Engineer: A phenylalanine sits among valines and leucines on the sheet of our target, a Roadblock/LAMTOR2 domain-containing protein.

The target sequence is: MANSLRNAEEFNQIQSVVDRLVKDANAKVTFIVDNKGELCAASGDVDNLDTTSLASLTAENNVPAGGFAKLLKENEFATKFSEGERRNVHIQLVGNRVVLVVLFDSKSSLGLVRLRVRKASEELTHILEALVKRTGTDADPIFAEITDEDIDNLFKE

The starting minibinder is: MEAEEIEKILDRVAKALQRLFDEIMEGNVDPKELEERFKNLDKILKKAKKAVKQIKNPKERARLRRRVRRLILQLIFIVILAQMANQ

Predicted structure:
């Protein structure tokens, strides 16, 4: 418990960033994924997402091919899902450690999302640098992996 | 369905998602085959979400609901990555 609370301080800060971001960007959902593909934090209305349209890889999207390496080179994407859903995705690598994802619809805009993500990314970078400094240069040689239990706690509202 | 049975189903989904992530990062992917796998996992998660609503113990229900929601977001992320990895 005590060690979880210390490790959770930065994760609580990360959760606070996504909580503010989802409101400030007028987004449906925001979430953060680490470089292992595991969820670090999330905020917003996950229950009302239409995952059927999102799961279609053959939808007419303008996302360029290229995979994760291209994502890292471009830093920012916006895409549209199928015509019937009008969901947009903004993806940004933050601090070379995590990927910030913003799902939004016509109640927001790419301009607003980009602006708010820029501020959120600056906050996240400081939090991640502090976390790495505490774990990467001290007695703990490796950044601790976020457990399933830690993720569950971060989703608690 | 009992909470333990739901947990085992979610464990299998989590492993499938990790494998898909690894395959996408390695570039070993057929987009149409991946789409079928994603759609199947989406169906399983929707059934699990419904089954979790029937769990009587409120703490177990809340814990499993959060786990289902986490896996849904992982699926969404992996789908987005697959779209970006397609040629």
């Amino acid at each position: 418990m005590a060690n979880s609370l210390r490790n959770a301080e930065e994760f609580n800060q990360i959760q606070s960033v996504v909580d503010r971001l989802v409101k400030d960007a007028n987004a449906k959902v925001t979430f953060i994924v680490d470089n292992k593909g595991e969820l670090c934090a999330a905020s917003g209305d996950v229950d009302n997402l239409d995952t059927t349209s999102l799961a279609s890889l053959t939808a007419e999207n303008n996302v360029p091919a290229g995979g994760f390496a291209k994502l890292l080179k471009e830093n920012e994407f916006a895409t549209k899902f199928s015509e019937g859903e009008r969901r947009n995705v903004h993806i940004q690598l933050v601090g070379n450690r995590v990927v910030l994802v913003v799902l939004f619809d016509s109640k927001s805009s790419l301009g607003l999302v980009r602006l708010r993500v820029r501020k959120a990314s600056e906050e996240l970078t400081h939090i991640l640098e502090a976390l790495v400094k505490r774990t990467g240069t001290d007695a703990d040689p490796i950044f601790a992996e976020i457990t399933d239990e830690d993720i569950d706690n971060l989703f608690k509202e | 369905m009992e909470a333990e049975e739901i947990e085992k189903i979610l464990d299998r989904v989590a492993k499938a998602l990790q494998r898909l992530f690894d395959e996408i990062m390695e570039g070993n992917v057929d987009p149409k085959e991946l789409e079928e796998r994603f759609k199947n996992l989406d169906k399983i998660l929707k059934k699990a979400k419904k089954a979790v609503k029937q769990i009587k113990n409120p703490k177990e229900r809340a814990r499993l609901r959060r786990r289902v929601r986490r896996l849904i977001l992982q699926l969404i992320f992996i789908v987005i990555l697959a779209q970006m990895a397609n040629q």

How do they meet?

Analyst: The binder's third helix lays L73 and F77 against that residue, target F31. Its second helix runs past target T51 to L57, and its first reaches target K36 and G37. All structures and outcomes here are computed, not measured, and may be mistaken.

Engineer: What happens with binder edits P to F at position 31 and Q to R at position 74?

Analyst: The design ranks higher than the start, so both edits carry forward. Binder R74 keeps glutamine's hydrogen bond to the target's G37 backbone and adds a salt bridge with neighbouring E38, while binder position 31 stays peripheral. The charge pair may help, but the edits come together and the pose shifts.

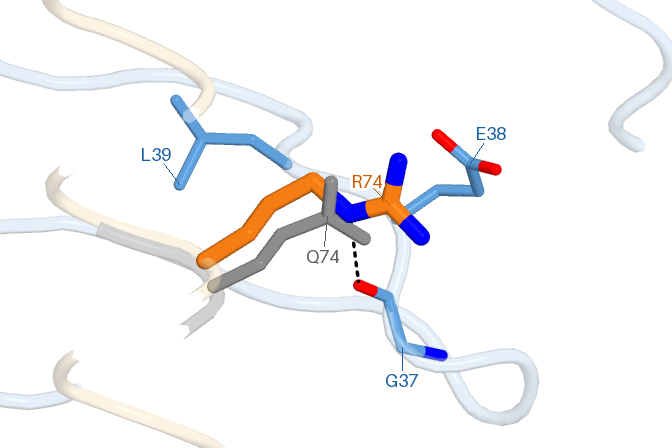
Q to R at position 74, old side chain gray and new orange, with target G37, E38 and L39 in blue. Dashes in these pictures mark polar contacts in a single prediction; the text follows the consensus of the predictions, so the two can differ.

Engineer: And F to D at position 21 with R to K at position 65?

Analyst: That ranks far lower than the best design so far. Binder F21 rests against target K36 and G37, whereas aspartate only grazes K36. Lysine preserves the salt bridge with target D47, so the missing ring is the likelier cause.

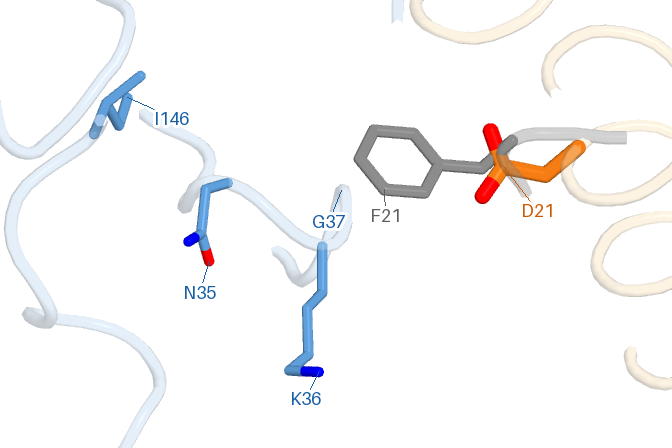
F to D at position 21, beside target N35, K36 and G37.

Engineer: What about K to L at position 46 and Q to R at position 87?

Analyst: It ranks lower. Leucine cannot make lysine's hydrogen bond to target T52. At the binder's tip, arginine gives up glutamine's contact with target P64 and A65. Either loss could matter.

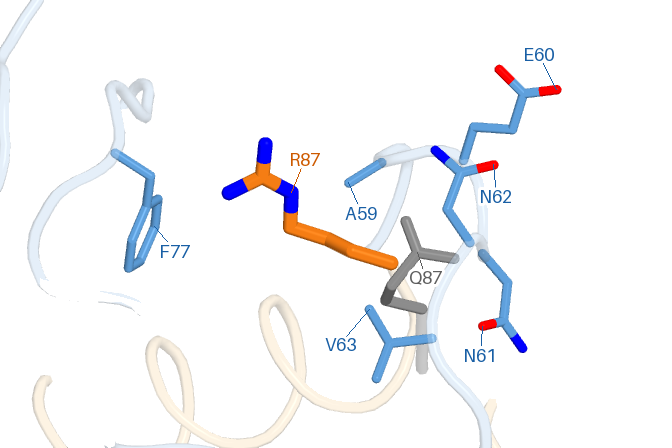
Q to R at position 87 near target N62 and V63, with the old binder overlaid on the new pose.

Engineer: Suppose we take F to L at position 21, L to F at position 73 and R to H at position 74.

Analyst: The result ranks far lower. The pose shifts, binder position 21 leaves target K36 and G37 for L154, and histidine loses the bonds to target G37 and E38. Binder F73 additionally reaches target A42, but touching more need not mean fitting better.

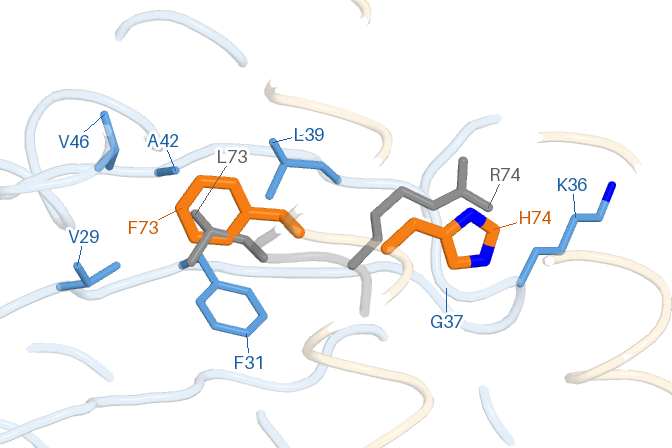
L to F at position 73 and R to H at position 74, with target F31, G37 and A42.

Engineer: How about F to Y at position 38, K to E at position 49 and R to W at position 69?

Analyst: Together they rank lower. Binder E49 puts a negative charge near target D47, where lysine bonded to the backbone, and W69 replaces a salt bridge to it with a hydrogen bond. Repulsion is plausible, though binder position 38 also loses target L57 as the pose moves.

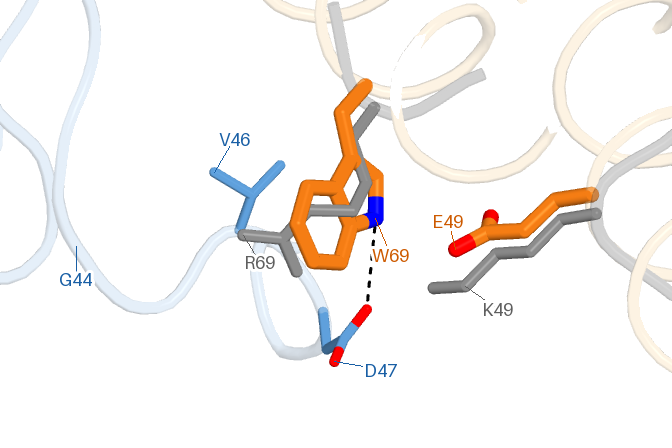
R to W at position 69 and K to E at position 49, near target V46 and D47.

Engineer: And K to R at position 32, R to Q at position 69 and L to Y at position 75?

Analyst: This ranks higher and becomes the best design so far, with all three edits kept. Binder Q69 stays against target V46 and trades the D47 salt bridge for a hydrogen bond. Binder R32 makes no lasting contact, Y75 just brushes target T51, L54 and A55, and binder F38 now meets A55. These contacts don't clearly explain the gain.

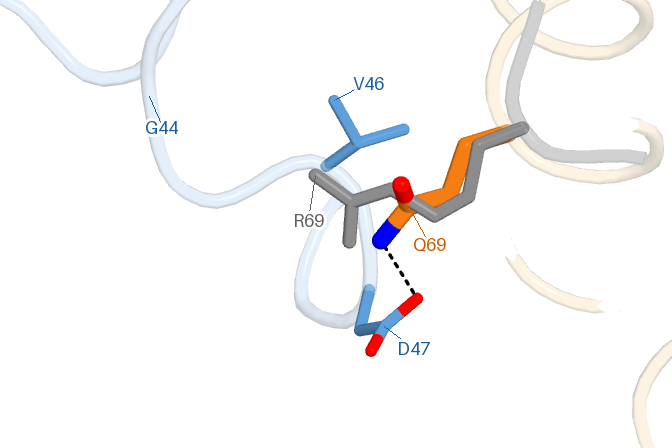
R to Q at position 69, with target G44, V46 and D47.

Engineer: What of R to K at position 65, I to Y at position 72 and F to M at position 77?

Analyst: They rank far lower than the new best design so far. Methionine retains target F31 and V33 but misses V99 and V101, suggesting the broad ring covers this hydrophobic sheet better. The pose also shifts, and binder position 72 moves from target V46 to T51. Lysine keeps the bridge to target D47.

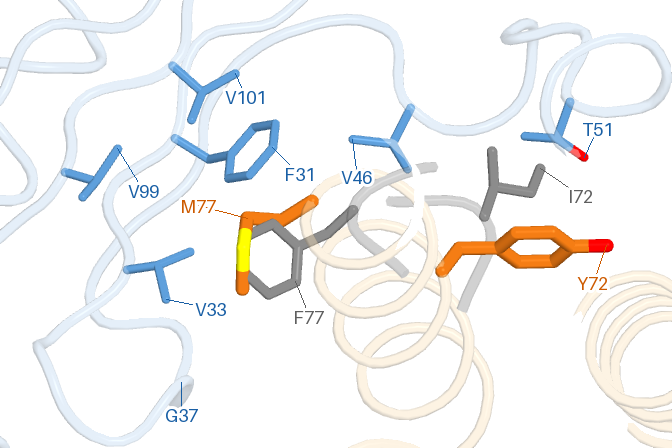
F to M at position 77 and I to Y at position 72, with target F31, V33, T51 and V99.

Engineer: Consider K to R at position 46, R to K at position 70 and L to F at position 73.

Analyst: That design ranks far lower. Binder R70 lies against target L39 and hydrogen-bonds to its backbone, while lysine does neither. Phenylalanine again reaches target A42 and may fit less well than leucine. Binder R46 preserves the bond to target T52.

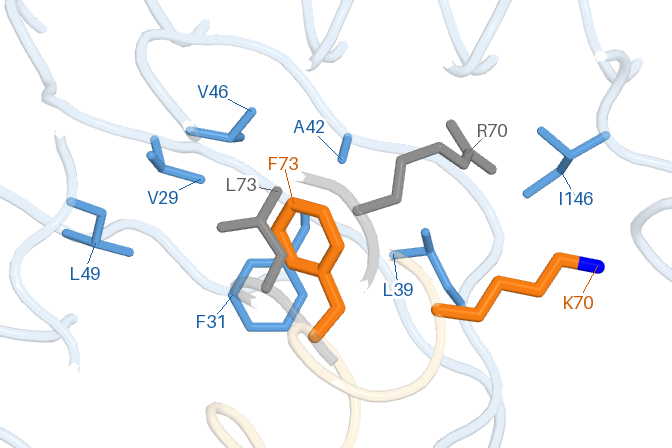
L to F at position 73 and R to K at position 70, with target F31, L39 and A42.

Engineer: What about F to M at position 38 with R to Q at position 74?

Analyst: The pair ranks lower. Methionine still meets target A55, and glutamine holds the target's G37 backbone but loses the E38 salt bridge. That supports a positive charge here without isolating it.

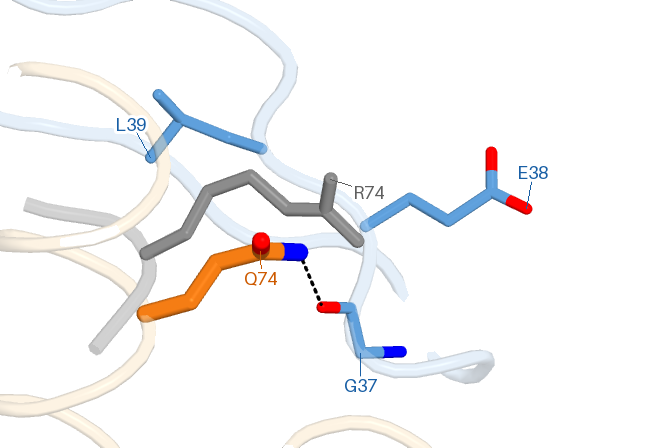
R to Q at position 74, beside target G37, E38 and L39.

Engineer: And I to Q at position 76, A to V at position 82 and A to M at position 85?

Analyst: This one ranks lower. Binder I76 nestles among target T51, L54, F81 and L103, while polar glutamine keeps only T51, probably a poor match for the oily patch. In the shifted pose, binder position 85 also loses target F68. Position 82 stays off the interface.

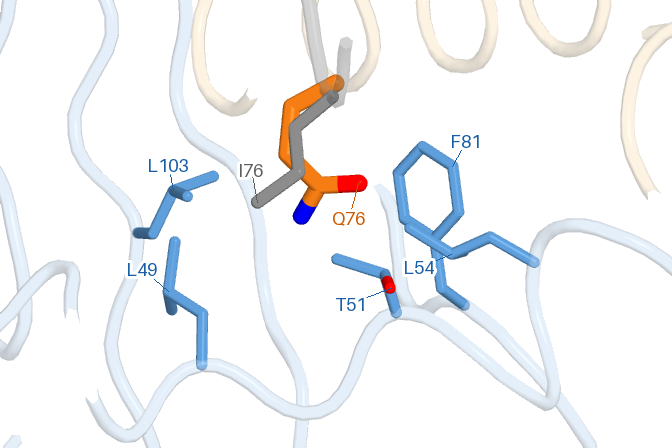
I to Q at position 76, among target T51, L54, F81 and L103.

Engineer: How do F to W at position 21, R to F at position 70 and L to I at position 73 fare?

Analyst: They rank far lower. Tryptophan adds a hydrogen bond to the target's K36 backbone, but phenylalanine cannot supply arginine's bond to target L39, and isoleucine misses target V29. Binder R74 also loses its salt bridge. The losses seem to outweigh any gain.

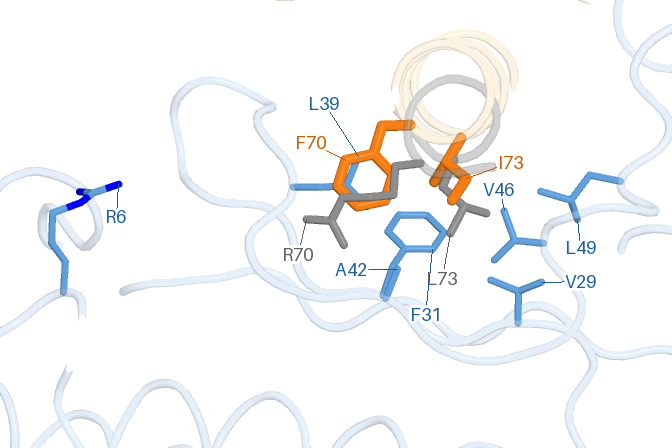
L to I at position 73 and R to F at position 70, with target V29, F31 and L39.

Engineer: Take F to Q at position 21, M to I at position 25 and K to F at position 39.

Analyst: The combination ranks lower. Glutamine replaces the ring's packing with a hydrogen bond to the target's K36 backbone, isoleucine loses target F143, and binder position 39 stays against target A55. Reduced packing by the first helix may be responsible.

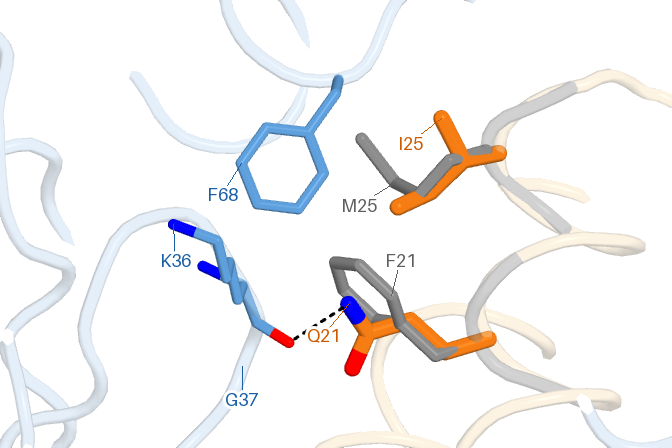
F to Q at position 21 and M to I at position 25 near target K36, G37 and F68, with the old binder overlaid on the new pose.

Engineer: What about D to S at position 42 and F to M at position 77?

Analyst: That ranks far lower. Serine keeps the hydrogen bond to target T51 and adds one to the T52 backbone. Methionine again misses target V99 and V101, making it the main suspect, although the bridge to target E38 goes too.

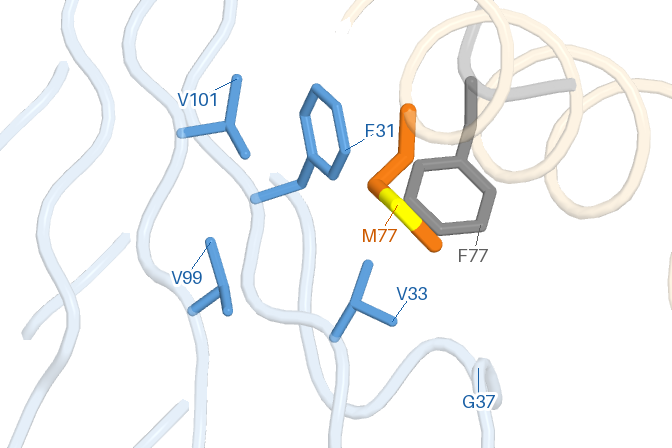
F to M at position 77, with target F31, V33, V99 and V101.

Engineer: And D to L at position 42, Q to R at position 69 and N to Q at position 86?

Analyst: It ranks lower. Arginine restores its salt bridge with target D47, and glutamine merely skims target G66. Leucine exchanges the hydrogen bond to target T51 for contact with L54 and A55, while binder K46 and K49 lose their hydrogen bonds too. Those polar links may matter more than the bridge.

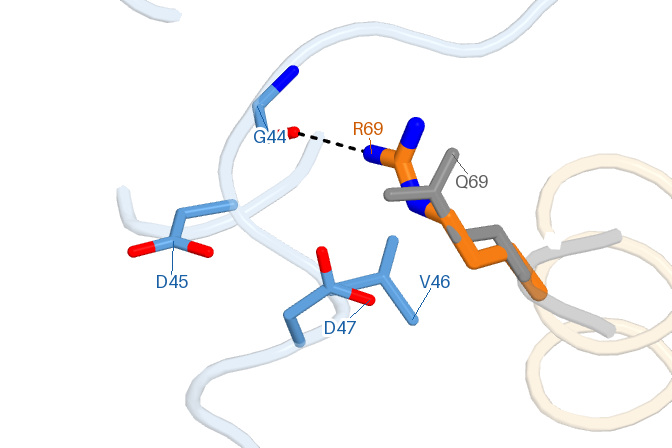
Q to R at position 69, near target G44, V46 and D47.

Engineer: How about M to I at position 25 with L to V at position 73?

Analyst: The design ranks far lower. Binder position 25 moves from target F143 to N153 and L154. The shorter valine gains target A42 but loses V29, and binder F77 loses target V99. Isoleucine at 73 came with the same losses, so branching near the backbone may fit poorly.

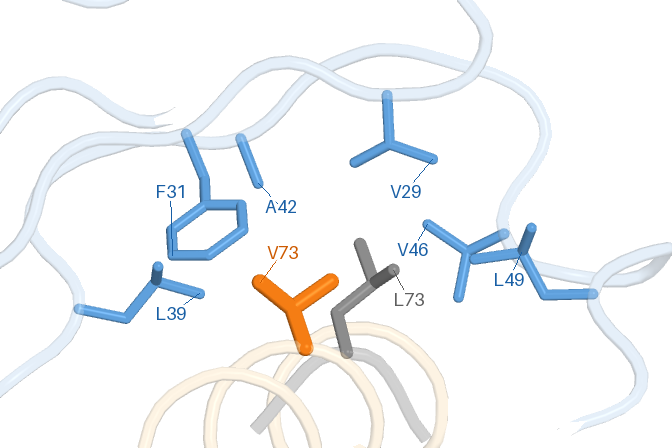
L to V at position 73, among target V29, F31, L39 and A42.

Engineer: Suppose we take Y to T at position 75 and I to L at position 76.

Analyst: These rank far lower. Binder position 75 remains marginal, but leucine keeps only target F81, losing T51, L54 and L103. Since leucine and isoleucine are isomers, this hints that shape matters as well as hydrophobicity.

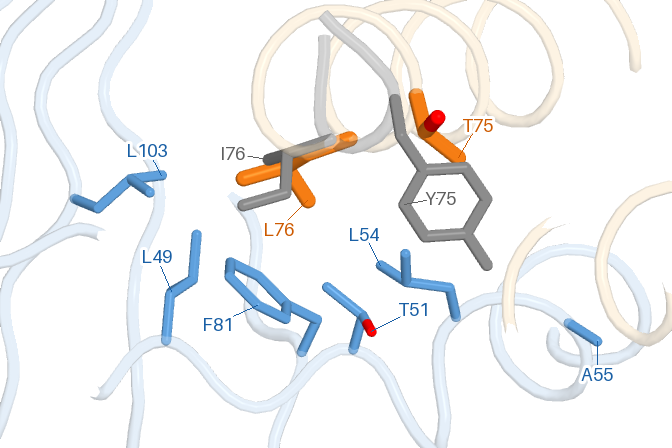
I to L at position 76 and Y to T at position 75, with target T51, L54, F81 and L103.

Engineer: What about K to M at position 39 and R to H at position 65?

Analyst: It ranks about level, and neither edit is kept. Methionine meets target A55 as lysine did, and histidine replaces the salt bridge to target D47 with a hydrogen bond. Both positions appear tolerant of these edits.

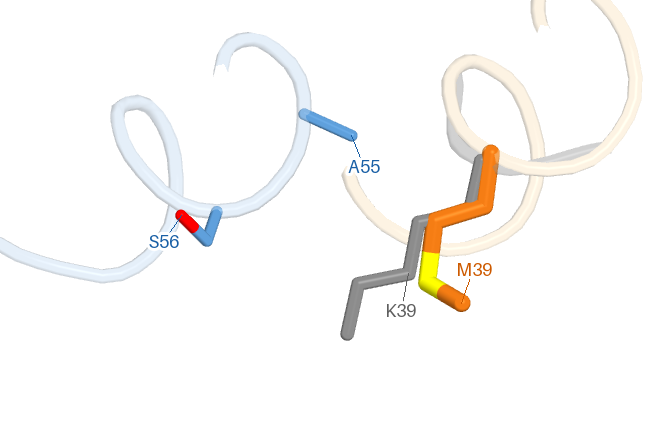
K to M at position 39, beside target A55 and S56.

Engineer: Which design is best overall?

Analyst: The one carrying binder F31, R32, Q69, R74 and Y75. It ranks far higher than the start, and its interface is predicted with confidence.

Its sequence is: MEAEEIEKILDRVAKALQRLFDEIMEGNVDFRELEERFKNLDKILKKAKKAVKQIKNPKERARLRRRVQRLILRYIFIVILAQMANQ

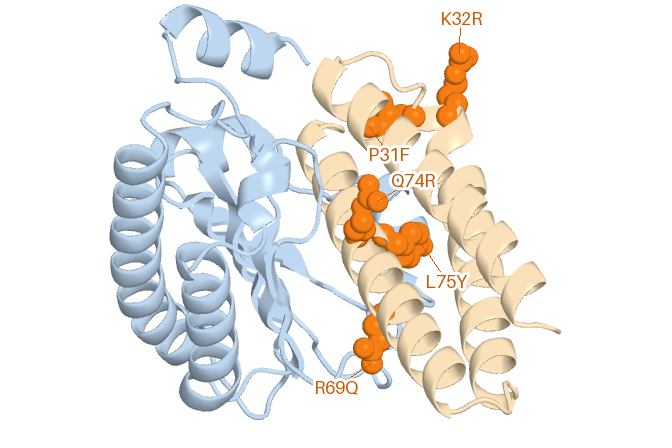
The final complex, target pale blue and binder pale orange, with side chains that differ from the start as orange spheres.

Engineer: So what does this target want from a binder?

Analyst: The predictions favor a closely fitted hydrophobic face on the third helix: leucine at 73 against target V29 and F31, isoleucine at 76 against target L54 and L103, and phenylalanine at 77 reaching target V99 and V101. Around it, they favor phenylalanine at 21, arginine at 70 for the target's L39 backbone, arginine at 74 for target E38, and polar residues at 42 and 46 for target T51 and T52.

They disfavor reshaping that core, even conservatively, making it polar, or placing an acid beside target D47, where a hydrogen bond from binder position 65 or 69 seems able to replace a salt bridge. Every design combines edits, so each single-position preference remains an inference.